Interviewer: The target is a cysteine hydrolase from Rhodospirillales.

Its sequence is: MTNNALLIIDVQKGFINEYTRELPGKIEKLQNNYANVYAMQFINLEDSMFRKQLNWHKLSLNTQDTELAFKIRPDALVFSKYSYGATPEFIEYLQQQGITSIDVCGLSTDCCVAKIALDLFDNRILPKVLADYCASTAGCLVHKRALISLRHIIGKDNVI

The starting nanobody, numbered sequentially along its chain, is: QVQLVESGGGLVQAGGSLRLSCAASGIIPDLQMMAWYRQDPGKQRALVARILSSRATKYDDSVKGRFTISRDNAKNTVHLQMNSLKPEDTAVYYCNAYNRLLSKFYWGQGTQVTVSS

Backbone model:
Amino acid sequence: MTNNALLIIDVQKGFINEYTRELPGKIEKLQNNYANVYAMQFINLEDSMFRKQLNWHKLSLNTQDTELAFKIRPDALVFSKYSYGATPEFIEYLQQQGITSIDVCGLSTDCCVAKIALDLFDNRILPKVLADYCASTAGCLVHKRALISLRHIIGKDNVI
Amino acid sequence: QVQLVESGGGLVQAGGSLRLSCAASGIIPDLQMMAWYRQDPGKQRALVARILSSRATKYDDSVKGRFTISRDNAKNTVHLQMNSLKPEDTAVYYCNAYNRLLSKFYWGQGTQVTVSS
């Protein structure tokens, strides 16, 4: 464990399926190993590209499927986002806290995890992607391919 | 649309106490975090204490045991009780808040705390 901070990405009821169903319980235990815990909560806004381009309407504001799928620590800070990536507010907050490296887990390895790992990288915050604590709603093969890509673009030692 | 208004700063002798207060005004859906930062001359703002709507707290090591942060979730107010003040606590203190639903941070204008020897 090389970092005191953990970022939990999009582990929400609307993203749980047969491929991801084991992840919430694992993350609920994992979070207890960190001094600082952050979470991203995705909200699918009415005018989103997810609706328009993908015909995907889950995780609408004020629906139960936006709820976290595990019991987050009461001292964790939860950030809302409306896209694949990290918000500027989250990045600025980490910088204000002096965080230069952070462990990353959650859903999906090939989507928000990958995008946010690159957002952190681009802002000089080293992402350490925890492979065993990530999953893809599209299945194990998609998850494994995403890990290969992540090892290439952020370094093999940063996918652990 | 959200304004943070600090009060309670001023001049105090070393060993004394001050209580800072901050009230959020405007339309305020959900302030997950409220916090106090301070800025020493020539330095960046640094966290002093923060408190979540769950009442979970975090303190800078230099103020642990001397400062206490508290909040009233119904009124959207946050307080910082500063005891056993030292000249090193002299700074501008800023109220800060995060609204999760809007995904936005807000800052107050700051209040001066001066601790004389």

Designer: Every structure and binding outcome here is predicted by computer rather than measured.

Interviewer: What is the net effect on binding of Y98→Q with F105→Y, both in the nanobody's CDR3?

Designer: A large predicted loss. In the starting design, our template, Y98 lies against target F79, while F105 touches target F79, E89 and Y93. The variant has no reliable pose, so I can't separate the effect of removing one ring from that of adding a hydroxyl to the other.

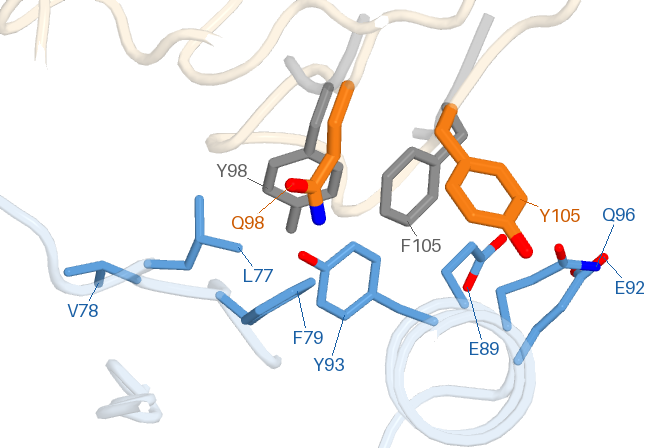
Y98→Q and F105→Y near target F79, E89 and Y93, with old side chains gray, new ones orange and target residues blue. Throughout, dashed lines are the polar contacts of just the one model drawn; only those that persist from model to model count as bonds in the text.

Interviewer: Does Y98→N alone improve binding?

Designer: No, it is predicted to make binding worse. The short, polar asparagine only grazes target F79. Binder R100 gains a backbone-to-backbone hydrogen bond with target S80, but that apparently can't replace the ring's broad contact.

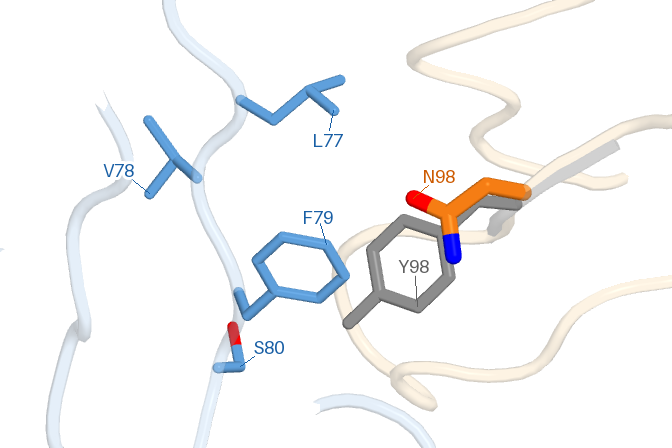
Y98→N beside target L77, V78, F79 and S80.

Interviewer: With R100→P in CDR3, would the binder hold on more firmly?

Designer: No, less firmly in the prediction. Proline keeps the backbone hydrogen bond to target S80 but loses arginine's contact with target V78. Although binder L52 picks up target L77, the long side chain at 100 seems to matter more.

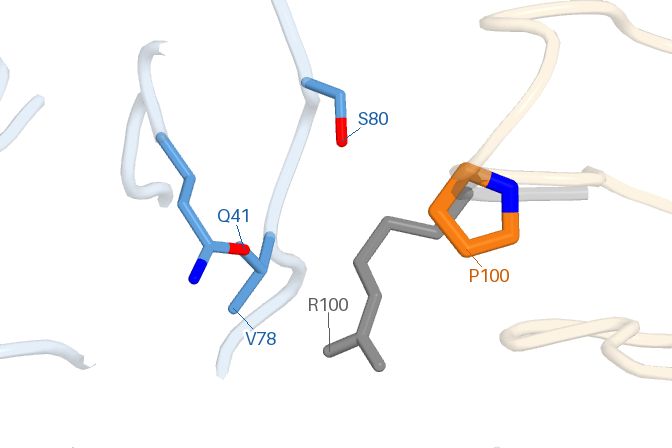
R100→P beside target Q41, V78 and S80.

Interviewer: What does R100→K do to binding overall?

Designer: It gives a predicted net gain. Lysine keeps both the V78 contact and the S80 backbone bond, and adds a hydrogen bond to target Q41. The charge is unchanged, so its compact amino tip probably fits here better than arginine's broad guanidinium. K100 enters the template.

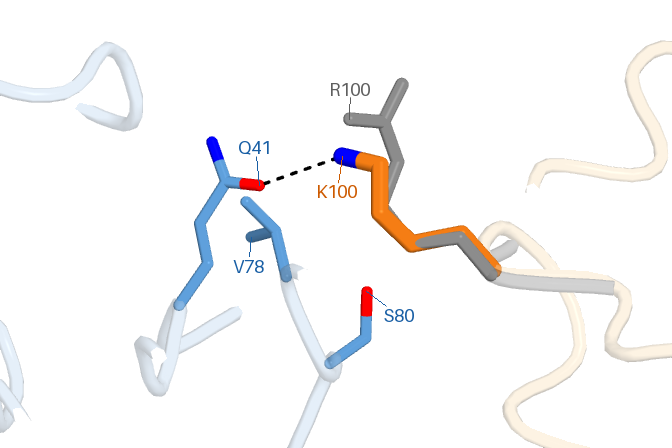
R100→K with target Q41, V78 and S80.

Interviewer: Does Y98→L strengthen binding?

Designer: No, the model expects weaker binding. In this template, Y98 also hydrogen-bonds to the backbone of target S80. Leucine still meets target F79 but loses that bond. Binder K100 also loses target Q41, and binder S103 stops packing against target S80 and Y82. I infer that tyrosine helps position the whole loop, which hydrophobic contact alone doesn't achieve.

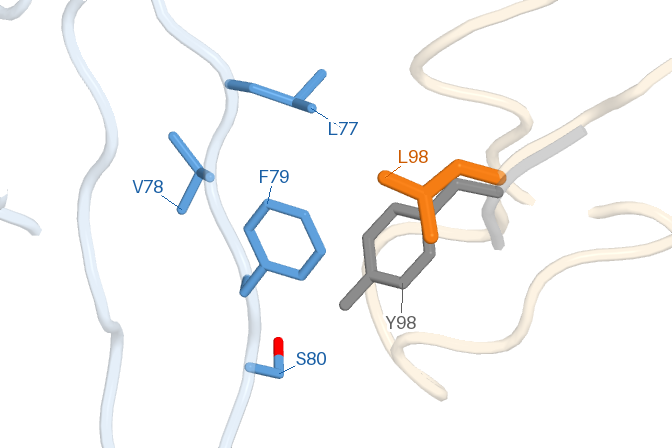
Y98→L beside target F79 and S80.

Interviewer: Would A56→S in CDR2, together with F105→P, give a firmer hold?

Designer: No, a much weaker one is predicted, with no dependable pose. A56 normally rests on target D75, and F105 on target F79, E89 and Y93. Proline removes the aromatic ring and constrains the backbone, which could disturb CDR3, but the serine may contribute too.

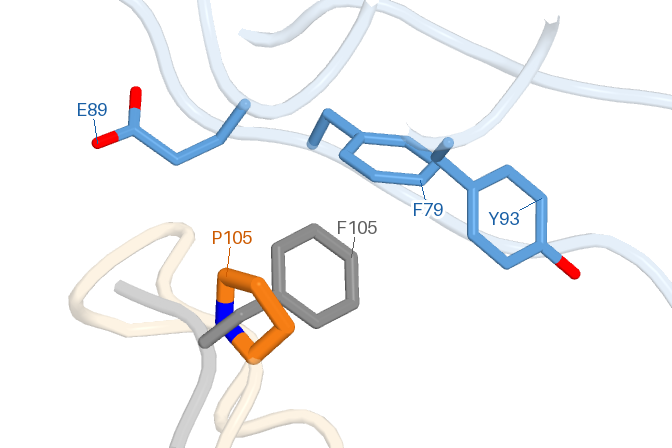
F105→P near target F79, E89 and Y93.

Interviewer: What is the net effect of A56→F with Y98→H?

Designer: A large loss in computed binding. F56 touches target P74 as well as D75, while binder S54 loses its packing on P74. H98 retains target F79 but not the S80 backbone bond, and the K100 bond to target Q41 and the S103 contact with target Y82 disappear. That resembles the leucine round, though crowding by F56 could share the blame.

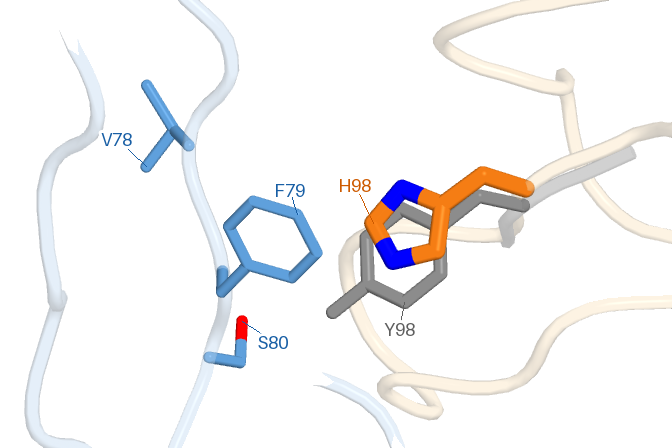
Y98→H beside target V78, F79 and S80.

Interviewer: Does M33→L in CDR1 improve binding?

Designer: No, it's predicted to be roughly neutral. Leucine preserves methionine's contact with target L77 and adds target Y93. Either hydrophobic side chain seems adequate, and the template keeps M33.

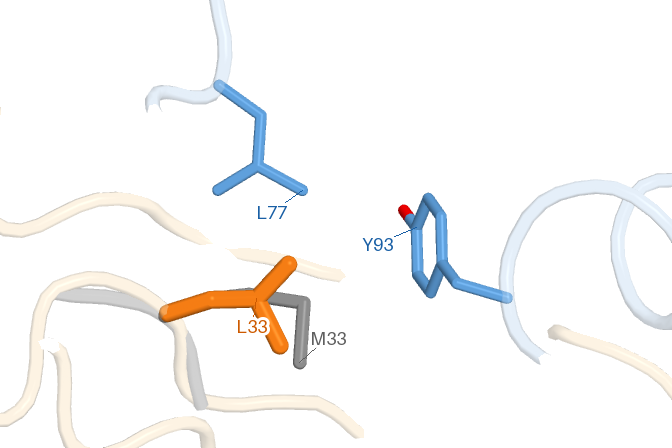
M33→L with target L77 and Y93.

Interviewer: Would Q32→E in CDR1 and T57→P in CDR2 tighten the grip?

Designer: No, the modelled grip is about as firm as before. Q32 sits against target L77 and V78, whereas glutamate only brushes those and A76. Position 57 has no lasting target contact either way. Binder M33 gains target Y93 and binder L52 gains target L77, perhaps compensating. Neither edit is kept.

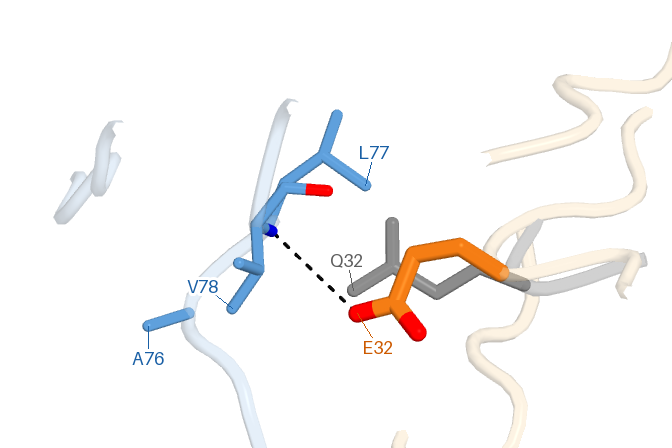
Q32→E near target A76, L77 and V78.

Interviewer: What is the net result of K100→R with S103→N in CDR3?

Designer: No net effect is predicted, so the template stands. Arginine gives up the bond to target Q41. N103 stays against target S80 and Y82, trading serine's bond to the S80 backbone for one to target E89. Since arginine does worse than lysine in the earlier comparison, asparagine may be offsetting that cost.

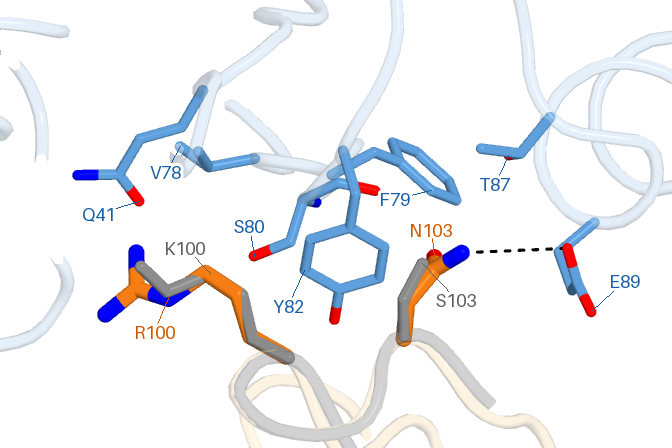
K100→R and S103→N among target Q41, S80, Y82 and E89.

Interviewer: Does K58→F in CDR2, combined with F105→A, help binding?

Designer: No, predicted binding is far worse, and no trustworthy pose emerges. K58 only skims target N36 and Q97 in this template, while F105 lies against target F79, E89 and Y93. Shrinking that ring to a methyl group is a plausible cause, but the edits aren't tested separately.

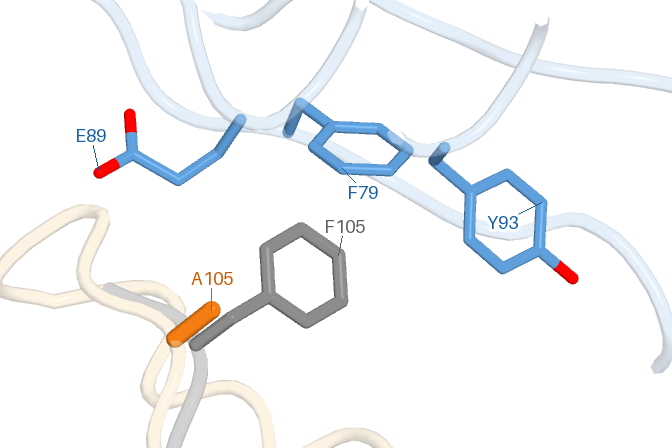
F105→A near target F79, E89 and Y93.

Interviewer: With L101→A and S103→N in CDR3, would the binder hold more firmly?

Designer: Yes, more firmly in the prediction. Alanine loses leucine's contact with target L61 and its backbone bond to target Y82, which it now just grazes. However, N103 again bonds to target E89 while lying against S80 and Y82, and binder K100 gains another hydrogen bond to target S80. Asparagine's longer reach may help, or alanine may let the loop settle. Both join the template, with the credit undivided.

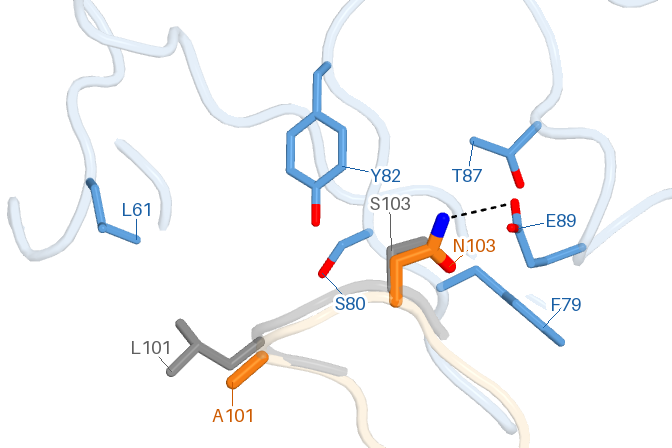
L101→A and S103→N near target L61, S80, Y82 and E89.

Interviewer: What is the overall effect of L52→D in CDR2 with K100→Y?

Designer: A large predicted loss, with the binder in a different pose. L52's contact with target D75 is gone, as are K100's links to target Q41, V78 and S80. Y100 instead meets target L45, and D52 ends up near the like-charged target E46. An acid beside D75 could be repelled from the original site, and tyrosine lacks lysine's flexible, charged tip, so either might drive the move.

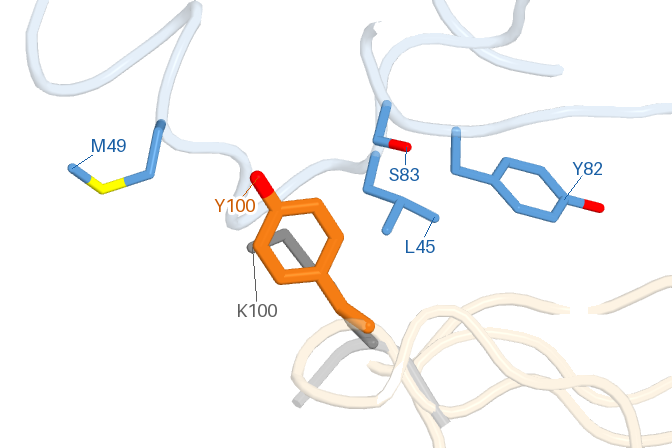
K100→Y near target L45, M49, Y82 and S83, with the old binder laid onto the new pose.

Interviewer: Do S54→N in CDR2 and F105→L improve binding?

Designer: Yes, according to the prediction. N54 keeps serine's hydrogen bond to the backbone of target P74, though not its packing. L105 leaves target F79 and Y93 and sits against E89 and E92. Binder M33 now reaches target Y93, and framework W107 bonds to target E92 and rests on Q96. The smaller leucine may let the nanobody settle against this helix, although neither edit is isolated. The template takes both.

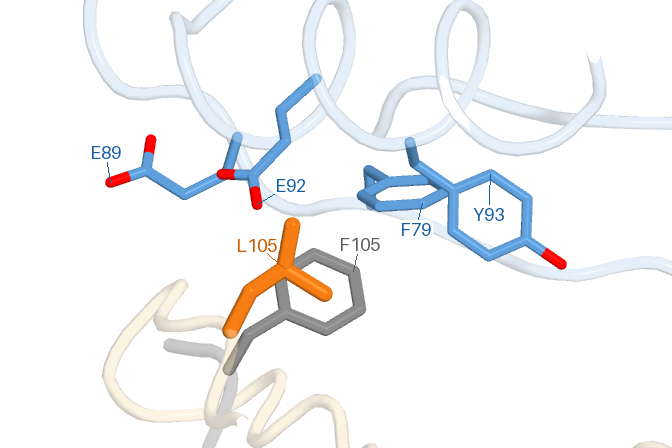
F105→L with target F79, E89, E92 and Y93.

Interviewer: Would the hold be firmer with Y98→W and K100→L?

Designer: No, it is expected to be far weaker, and the model finds no convincing pose. Tryptophan lacks the hydroxyl that presumably bonds Y98 to target S80, and leucine's side chain can't hydrogen-bond to target Q41 or S80. Both could undermine the same polar network.

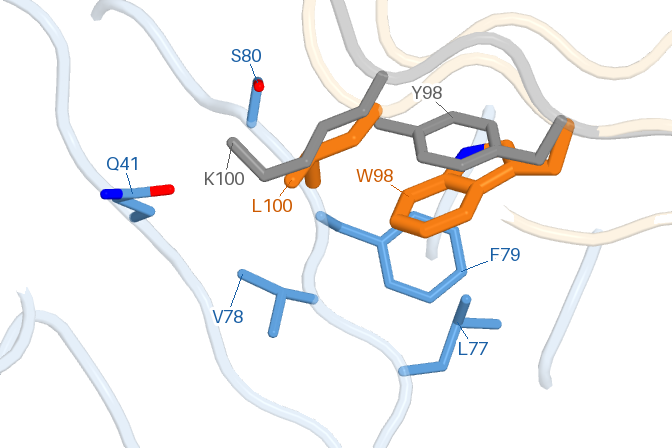
Y98→W and K100→L near target Q41, F79 and S80, with the variant laid onto the earlier design's pose.

Interviewer: What do M33→I and N103→H do to binding together?

Designer: They bring a large predicted loss and leave the pose uncertain. M33 normally touches target L77 and Y93, while N103 nestles against target S80, Y82 and E89, bonding to the last. Isoleucine branches close to the backbone and histidine is bulkier than asparagine, so either may fit poorly. No new contacts are available to settle it.

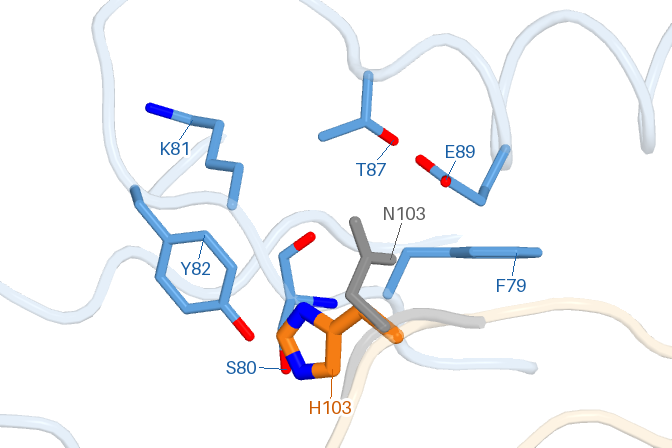
N103→H near target S80, Y82 and E89, with the variant laid onto the earlier design's pose.

Interviewer: Does R50→M in CDR2 improve binding?

Designer: No, it makes predicted binding far worse. R50 hydrogen-bonds to the backbone of target D75, whereas methionine makes no stable contact. The pose shifts, and binder M33 loses target Y93. As a lone edit, this suggests that arginine's charged, hydrogen-donating tip helps fix the binder's orientation.

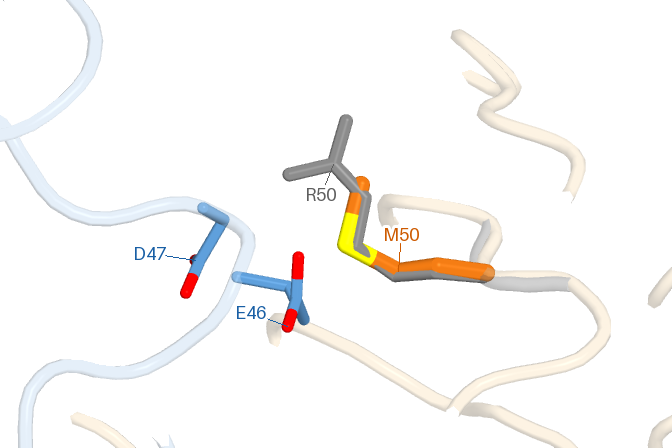
R50→M with target E46 and D47, the old binder laid onto the new pose.

Interviewer: Would N54→L make the binder hold more firmly?

Designer: No, less firmly in the model. The hydrogen bond to the backbone of target P74 vanishes, and leucine finds no lasting contact instead. Serine and asparagine both make that bond, so the position appears to favor a small donor.

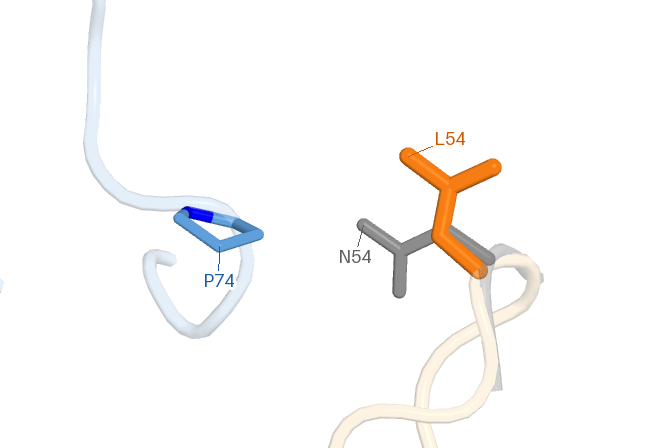
N54→L beside target P74.

Interviewer: Which design comes out best overall?

Designer: The template carrying S54→N, R100→K, L101→A, S103→N and F105→L. It is predicted to bind far better than the start, and its modelled interface is confident.

Its sequence is: QVQLVESGGGLVQAGGSLRLSCAASGIIPDLQMMAWYRQDPGKQRALVARILSNRATKYDDSVKGRFTISRDNAKNTVHLQMNSLKPEDTAVYYCNAYNKALNKLYWGQGTQVTVSS

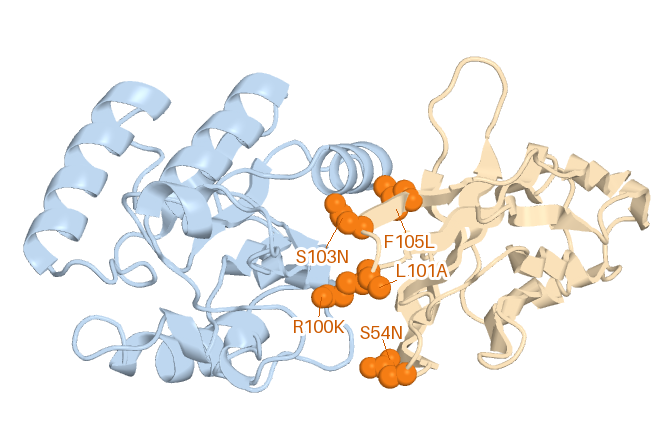
The final complex, with the target pale blue, the binder pale orange and side chains that differ from the start shown as orange spheres.

Interviewer: What does this target want from a binder?

Designer: The predictions favor a CDR3 that combines packing with hydrogen bonds along the target's L77 to S80 strand. Binder position 98 prefers tyrosine, which covers F79 and bonds to the S80 backbone. Position 100 prefers lysine, long enough to lie on V78 and reach Q41. Asparagine at 103 links to E89, and leucine at 105 meets E89 and E92, though each gain comes with a partner edit.

At the target's P74 and D75 loop, the predictions favor hydrogen-bond donors: arginine at binder 50 and a small polar residue at 54. Binder 33 accepts methionine or leucine against target L77 and Y93. Framework Y37, Q44 and W107 contact the target helix from E92 to Q97, although no edit tests them.

The clearest things to avoid are replacing Y98, putting proline at 100, and swapping the donors at 50 or 54 for hydrophobic residues. Proline, alanine or tyrosine at 105 and an acid at 52 also look risky, but that evidence comes only from paired edits.